Biochemist: How does a binder cover exposed hydrophobic side chains while also accommodating the amides and hydroxyls beside them? That is the problem at this site on HPr, the catabolite repression protein of Bacillota, and our candidate is a 94-residue minibinder.

The target sequence is: MVSKKVTVKNPTGLHLRPAGILCNEAMKYQSQITFVYDGGMANAKSVLSVLGACVKCGNEIELTCEGVDEQEALDHLVAAIDSGLGE

The starting binder is: GITKKEFDILKSMQSKQKLDYDKIEEDVVKGVKKELKKKFKDAEYLIGPFVKLSDGSYFVNVVALFKGKNKVIVANVKFKDLNSFKDEVIKKIQ

Structure prediction before any mutation:
Amino acid sequence: MVSKKVTVKNPTGLHLRPAGILCNEAMKYQSQITFVYDGGMANAKSVLSVLGACVKCGNEIELTCEGVDEQEALDHLVAAIDSGLGE
Amino acid sequence: GITKKEFDILKSMQSKQKLDYDKIEEDVVKGVKKELKKKFKDAEYLIGPFVKLSDGSYFVNVVALFKGKNKVIVANVKFKDLNSFKDEVIKKIQ
């Protein structure tokens, strides 16, 4: 199990399109991928869950990956978020 | 919050993304949807994949559209076992 805090910097936050991009990247890995924001938890492999977390630009989330590819998944998703999720 | 238009987009996206429920999860989802329909007749539900947490509990996302009230509720539901899932969902969407 590995974790890292990352700030969402894209203008719309984790709204429909950025949420879909994050979910598609998360689906590439076997590991379980979740994040915590504002005392709630979200499943990064569910667009419903990501959208429902209501993460906005400038908000910090804590990503957690657990599984055989956990470090690779964490590194990739942190990089995807840092790059702005298509924005 | 999620709008009715966004709910319809999510429904379309979820139908294209085949959810990978095992048999037990599928039966629980079907049973919970039936009970929710009895209790909240004017609502439509989207239920996401189950996540089993390291402490043995479960996490799932539920989105409910209450058509008569034009209201959408999003619930991220944590529960100890699959038998308690229904009660936790009802508690969150009331």

Structural biologist: The target's helices present L16, V47, L48 and L51, next to polar groups such as S46, S49 and the strand residues Q32 and N43. All structures and binding outcomes here are computational estimates, and none has been measured.

Biochemist: We compare each trial with the baseline, the best design up to that point. What does I to Y at binder position 9 do?

Structural biologist: I9, in the binder's first helix, rests against target L16. The substitution is predicted to leave binding about the same. Tyrosine still meets L16, while binder L10 loses its contact there, so the ring may simply redistribute the packing. We keep isoleucine.

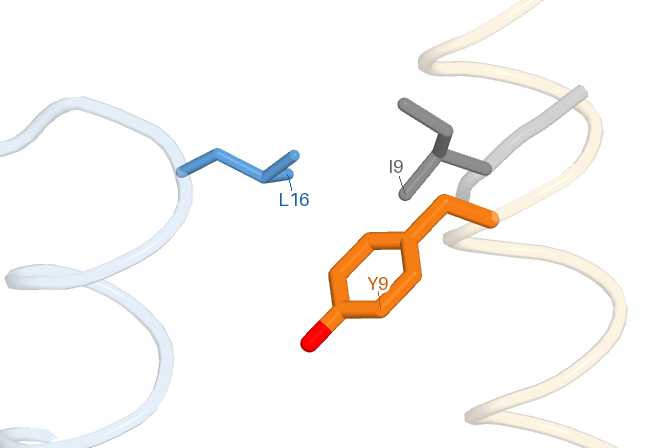
I to Y at position 9, with the old side chain gray, the new one orange and target L16 blue. Throughout, dashed lines are the polar contacts of just the one model drawn; the discussion ignores those that don't recur across predictions.

Biochemist: And Q to K at position 17?

Structural biologist: This loop glutamine only grazes target C23 and K45. Lysine is predicted to weaken binding, so Q17 stays. The variant has no reliable modelled pose, which leaves repulsion from target K45 as just a guess.

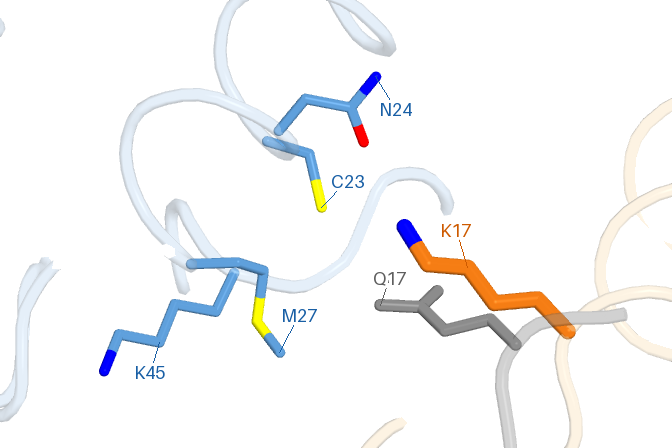
Q to K at position 17, with target C23, N24, M27 and K45.

Biochemist: What about L to I at position 10?

Structural biologist: From the first helix, L10 contacts target L16, L48 and L51. Isoleucine scores level with the baseline and is not adopted. It keeps those partners, suggesting either isomer fits. Binder Q17 gains a hydrogen bond to the target's K45 backbone, while binder I2 loses target L51.

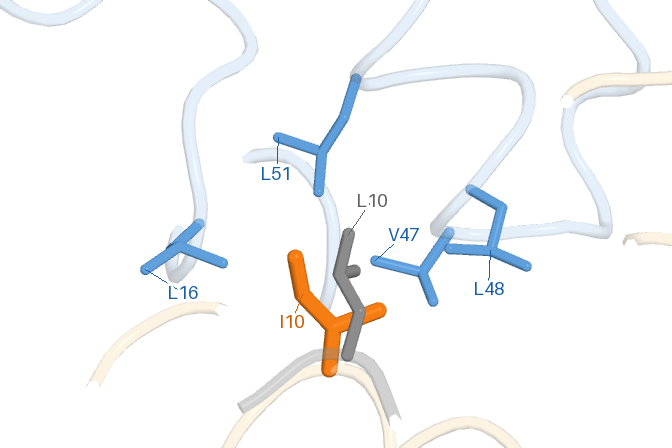
L to I at position 10, with target L16, V47, L48 and L51.

Biochemist: How does N to S at position 76 fare?

Structural biologist: N76, on the fourth strand, lightly brushes target M41, S49 and G52. Predicted binding is essentially unchanged, and the baseline stands. Serine skims only M41, and hydrogen bonds appear from binder Q17 to the target's K45 backbone and binder N61 to target S49, apparently with little net benefit.

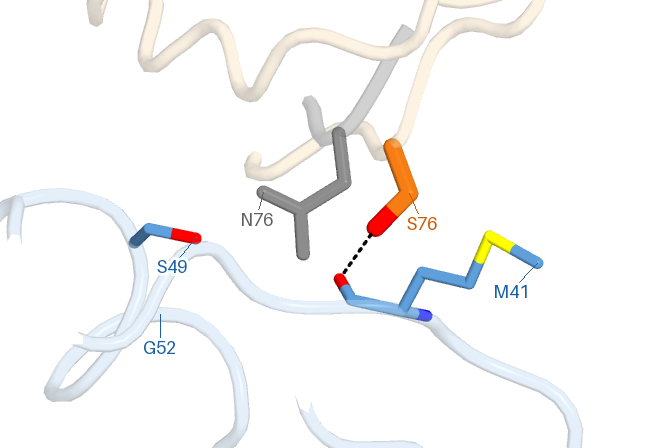
N to S at position 76, with target M41, S49 and G52.

Biochemist: What happens with V to L at binder position 51?

Structural biologist: This second-strand valine lies against target Q32 and N43. Leucine is predicted to strengthen binding and enters the baseline. It has the same partners, and its extra reach may cover them more snugly. Binder Q17 also bonds to the target's K45 backbone, though that appears in neutral variants too.

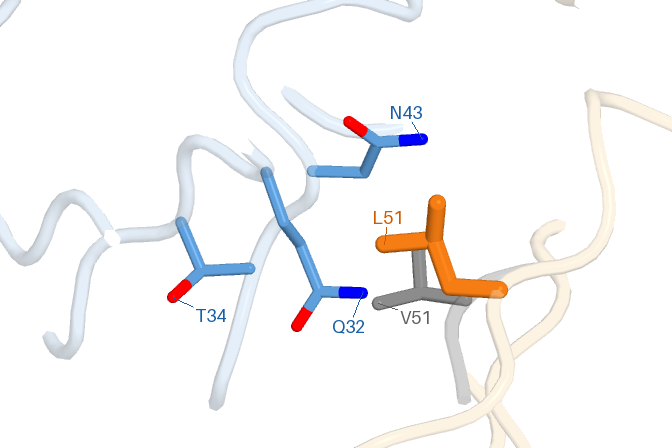
V to L at position 51, with target Q32, T34 and N43.

Biochemist: On that background, what does I to Y at position 9 give?

Structural biologist: I9 still sits against target L16. Tyrosine again scores alongside the baseline and is set aside. It retains that contact, but binder L10 loses target L16 and binder N61 loses target L48. Extra bulk seems to add nothing here.

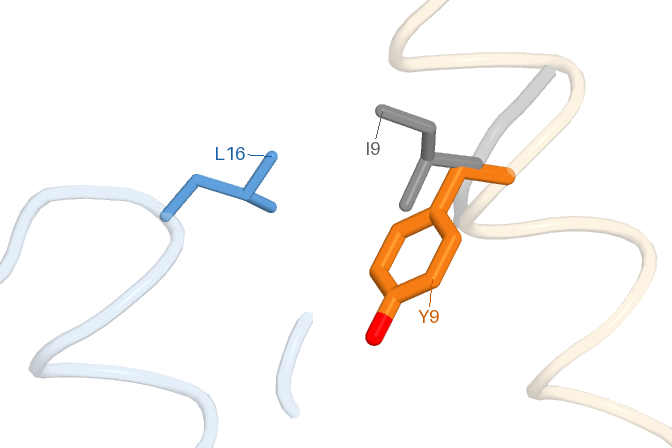
I to Y at position 9, with target L16.

Biochemist: Suppose we combine L to W at position 19 with K to L at position 52?

Structural biologist: Binder L19, in a loop, contacts target M27 and K45, while the backbone of second-strand K52 hydrogen-bonds to target Q32. The pair is predicted to destabilize the complex, so neither is kept. The backbone bond survives, but tryptophan lies on target S46 and L48, and binder N76 loses a hydrogen bond to target S49. The large ring may shift the docking, though either substitution could be responsible.

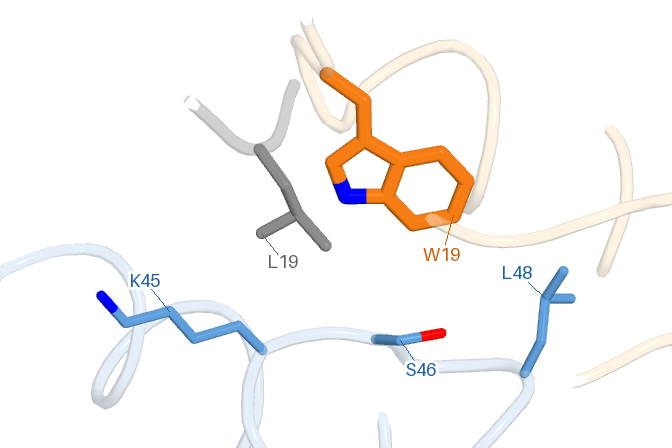
L to W at position 19, with the old binder superimposed on the new pose beside target K45, S46 and L48.

Biochemist: And K to S at position 52, alone?

Structural biologist: K52 meets target Q32 through its backbone. Serine scores below the baseline, so lysine stays. That bond persists, while binder Q17 loses its bond to the target's K45 backbone. Lysine's charge or length may help indirectly, but its own contacts don't explain the result.

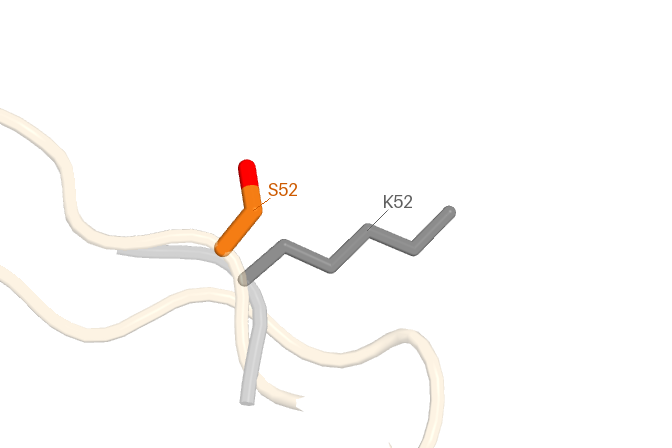
K to S at position 52, with no target residue close enough to draw.

Biochemist: What about I to V at position 2?

Structural biologist: I2, in the opening loop, leans on target L51. The substitution makes no appreciable difference to predicted binding, and we retain isoleucine. The shorter valine hardly reaches that leucine, suggesting this contact contributes little.

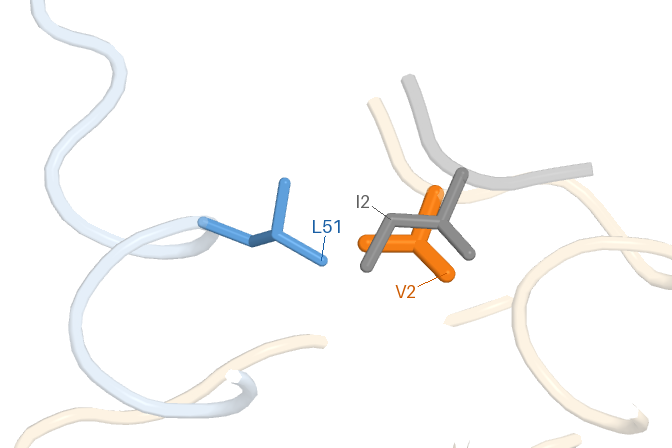
I to V at position 2, with target L51.

Biochemist: How about N to L at position 76?

Structural biologist: In the current baseline, N76 rests on target S49 and hydrogen-bonds to its side chain and backbone. Leucine is predicted to boost binding, and we carry it forward. It merely grazes target M41, but binder M13, Q14 and Q17 gain packing against target L16, L48 and V47, respectively. Hydrogen bonds from binder Q17, K52 and N61 to target K45, Q32 and S46 disappear. The interface may be resettling toward nonpolar packing, which serine would not encourage.

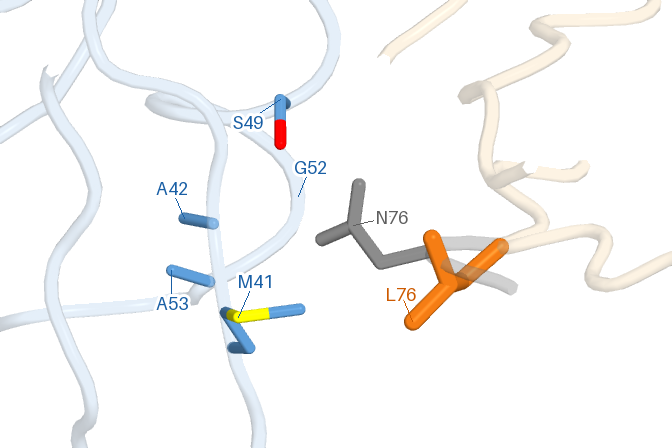
N to L at position 76, with target M41, A42, S49, G52 and A53.

Biochemist: What comes of L to V at binder position 51 together with V to I at position 74?

Structural biologist: Binder L51 contacts target Q32 and N43, and fourth-strand V74 just reaches target G52. Together the substitutions are predicted to stabilize the complex, so both join the baseline. Valine keeps only N43, isoleucine reaches the target's L51, and binder Q17 regains its bond to the target's K45 backbone. The added hydrophobic contact is a plausible cause, but this trial doesn't isolate it.

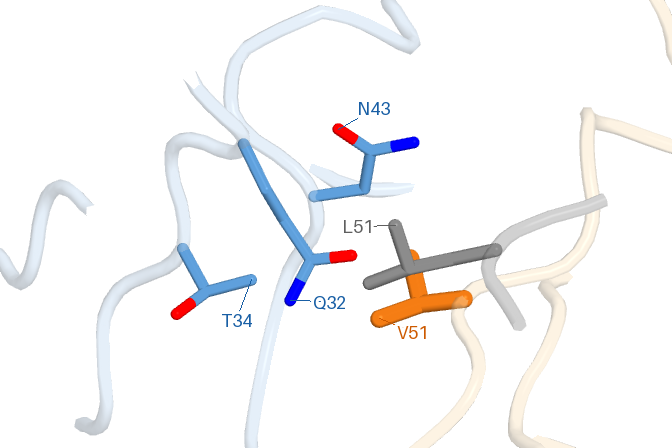
L to V at position 51, with target Q32, T34 and N43.

Biochemist: And I to D at position 47?

Structural biologist: Binder I47, on the first strand, has only glancing contact with target L48. Aspartate is predicted to diminish binding sharply and is dropped. No dependable pose emerges. A charge near that leucine could be costly, or aspartate, a poor strand former, could disturb the binder's fold.

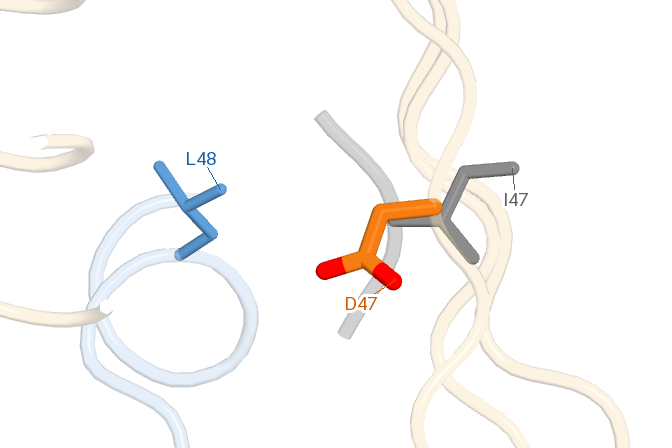
I to D at position 47, with target L48.

Biochemist: What does V to A at position 63 do?

Structural biologist: V63, on the third strand, presses against target L48. Alanine scores above the baseline and is carried forward. It scarcely touches L48, but binder I74 now packs there, while binder L10 loses target L16 and binder Q14 loses target L48. A smaller side chain may let that leucine settle further onto the sheet.

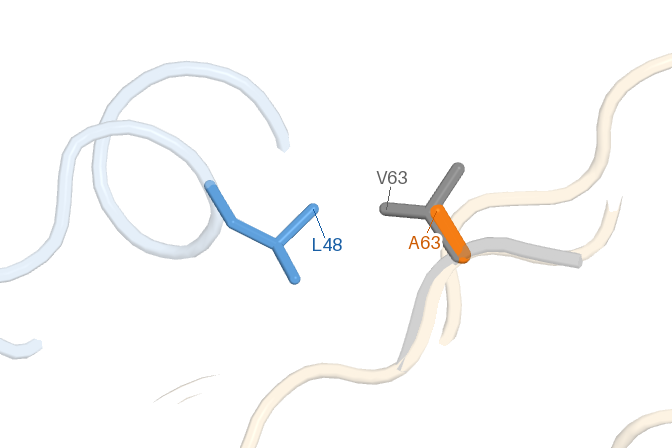
V to A at position 63, with target L48.

Biochemist: How about M to L at position 13 plus G to Q at position 48?

Structural biologist: Binder M13, in the first helix, covers target L16 and V47, while binder G48, in a loop, skims target S46 and L48. This pair is predicted to weaken binding greatly, and neither is adopted. The pose is too uncertain to give contacts. Leucine may lack methionine's reach, or glutamine may crowd the loop, and we can't separate the two.

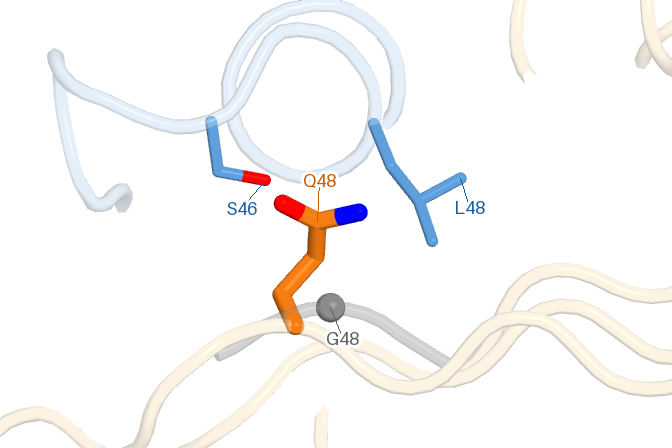
G to Q at position 48, with target S46 and L48.

Biochemist: And V to Q at binder position 51?

Structural biologist: Valine now rests on target N43. Glutamine is predicted to diminish binding, so valine remains. The new amide hydrogen-bonds to target Q32 and N43, but binder L19 loses target M27. Those bonds may not repay the cost of stripping water from the amide, a cost valine and leucine avoid.

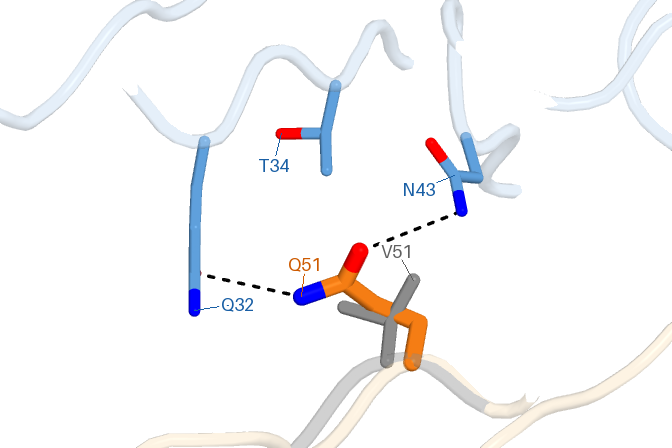
V to Q at position 51, with target Q32, T34 and N43.

Biochemist: What happens with N to E at position 61?

Structural biologist: N61, on the third strand, contacts target L48 and S49 and hydrogen-bonds to that serine. Glutamate scores far below the baseline, and we keep asparagine. The local contacts persist and binder Q14 gains target L48, but binder Q17, L19 and I74 lose their hold on target K45, M27 and L48, respectively. A longer, charged side chain is probably hard to bury here.

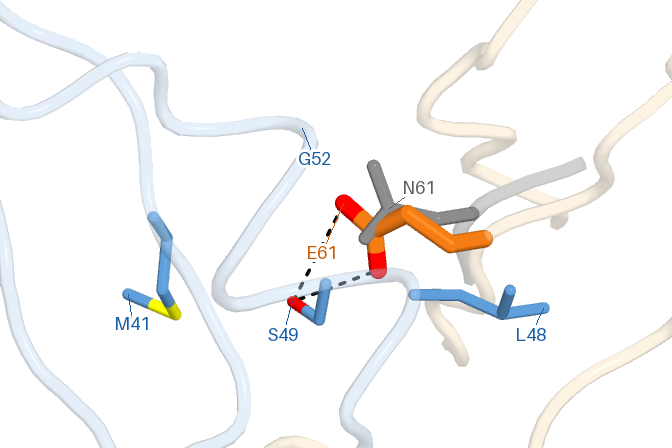
N to E at position 61, with target M41, L48, S49 and G52.

Biochemist: And F to V at position 59?

Structural biologist: This third-strand ring spans target M41, A42 and N43. Valine is predicted to destabilize the complex severely, so phenylalanine stays. The smaller residue makes no consistent target contact, although binder L19 picks up target K45 and S46. Binder I74 also loses target L48. Valine likely cannot bridge the gap that the ring fills.

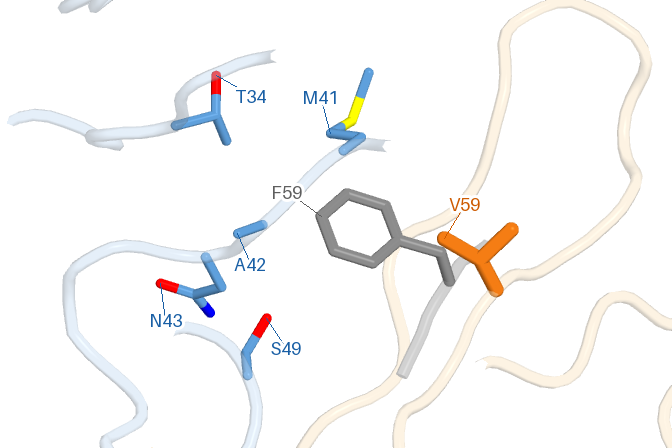
F to V at position 59, with target T34, M41, A42, N43 and S49.

Biochemist: Which design ranks highest overall?

Structural biologist: The one with V to A at position 63, V to I at position 74 and N to L at position 76, with position 51 back at valine. It scores far above the start, and its interface is predicted with confidence.

Its sequence is: GITKKEFDILKSMQSKQKLDYDKIEEDVVKGVKKELKKKFKDAEYLIGPFVKLSDGSYFVNVAALFKGKNKVIIALVKFKDLNSFKDEVIKKIQ

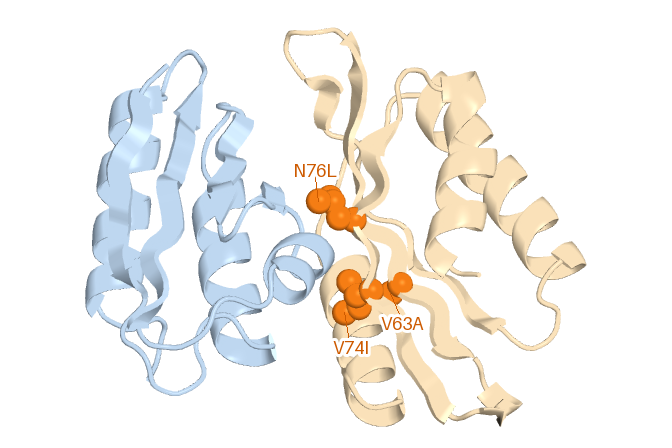
The final complex, with the target pale blue, the binder pale orange and side chains that differ from the start as orange spheres.

Biochemist: So what does this target want from a binder?

Structural biologist: The predictions favor hydrophobic cover for target L16, V47, L48 and L51, supplied by binder I9, L10, M13, L46 and I74. Fit seems to matter more than bulk, with small alanine preferred at binder position 63 and leucine at 76. Against the target strand from M41 to N43, they favor the binder's aromatic F59 and a nonpolar residue at position 51. Modelled hydrogen bonds link binder E6 to target H15, binder Q17 to the target's K45 backbone, and the binder's neutral N61 to target S49.

On the binder, the predictions argue against negative charge at 47 or 61, lysine at 17, shrinking F59 and replacing K52. They also disfavor leucine at 13 combined with glutamine at 48, and trading nonpolar packing at 51 for extra hydrogen bonds.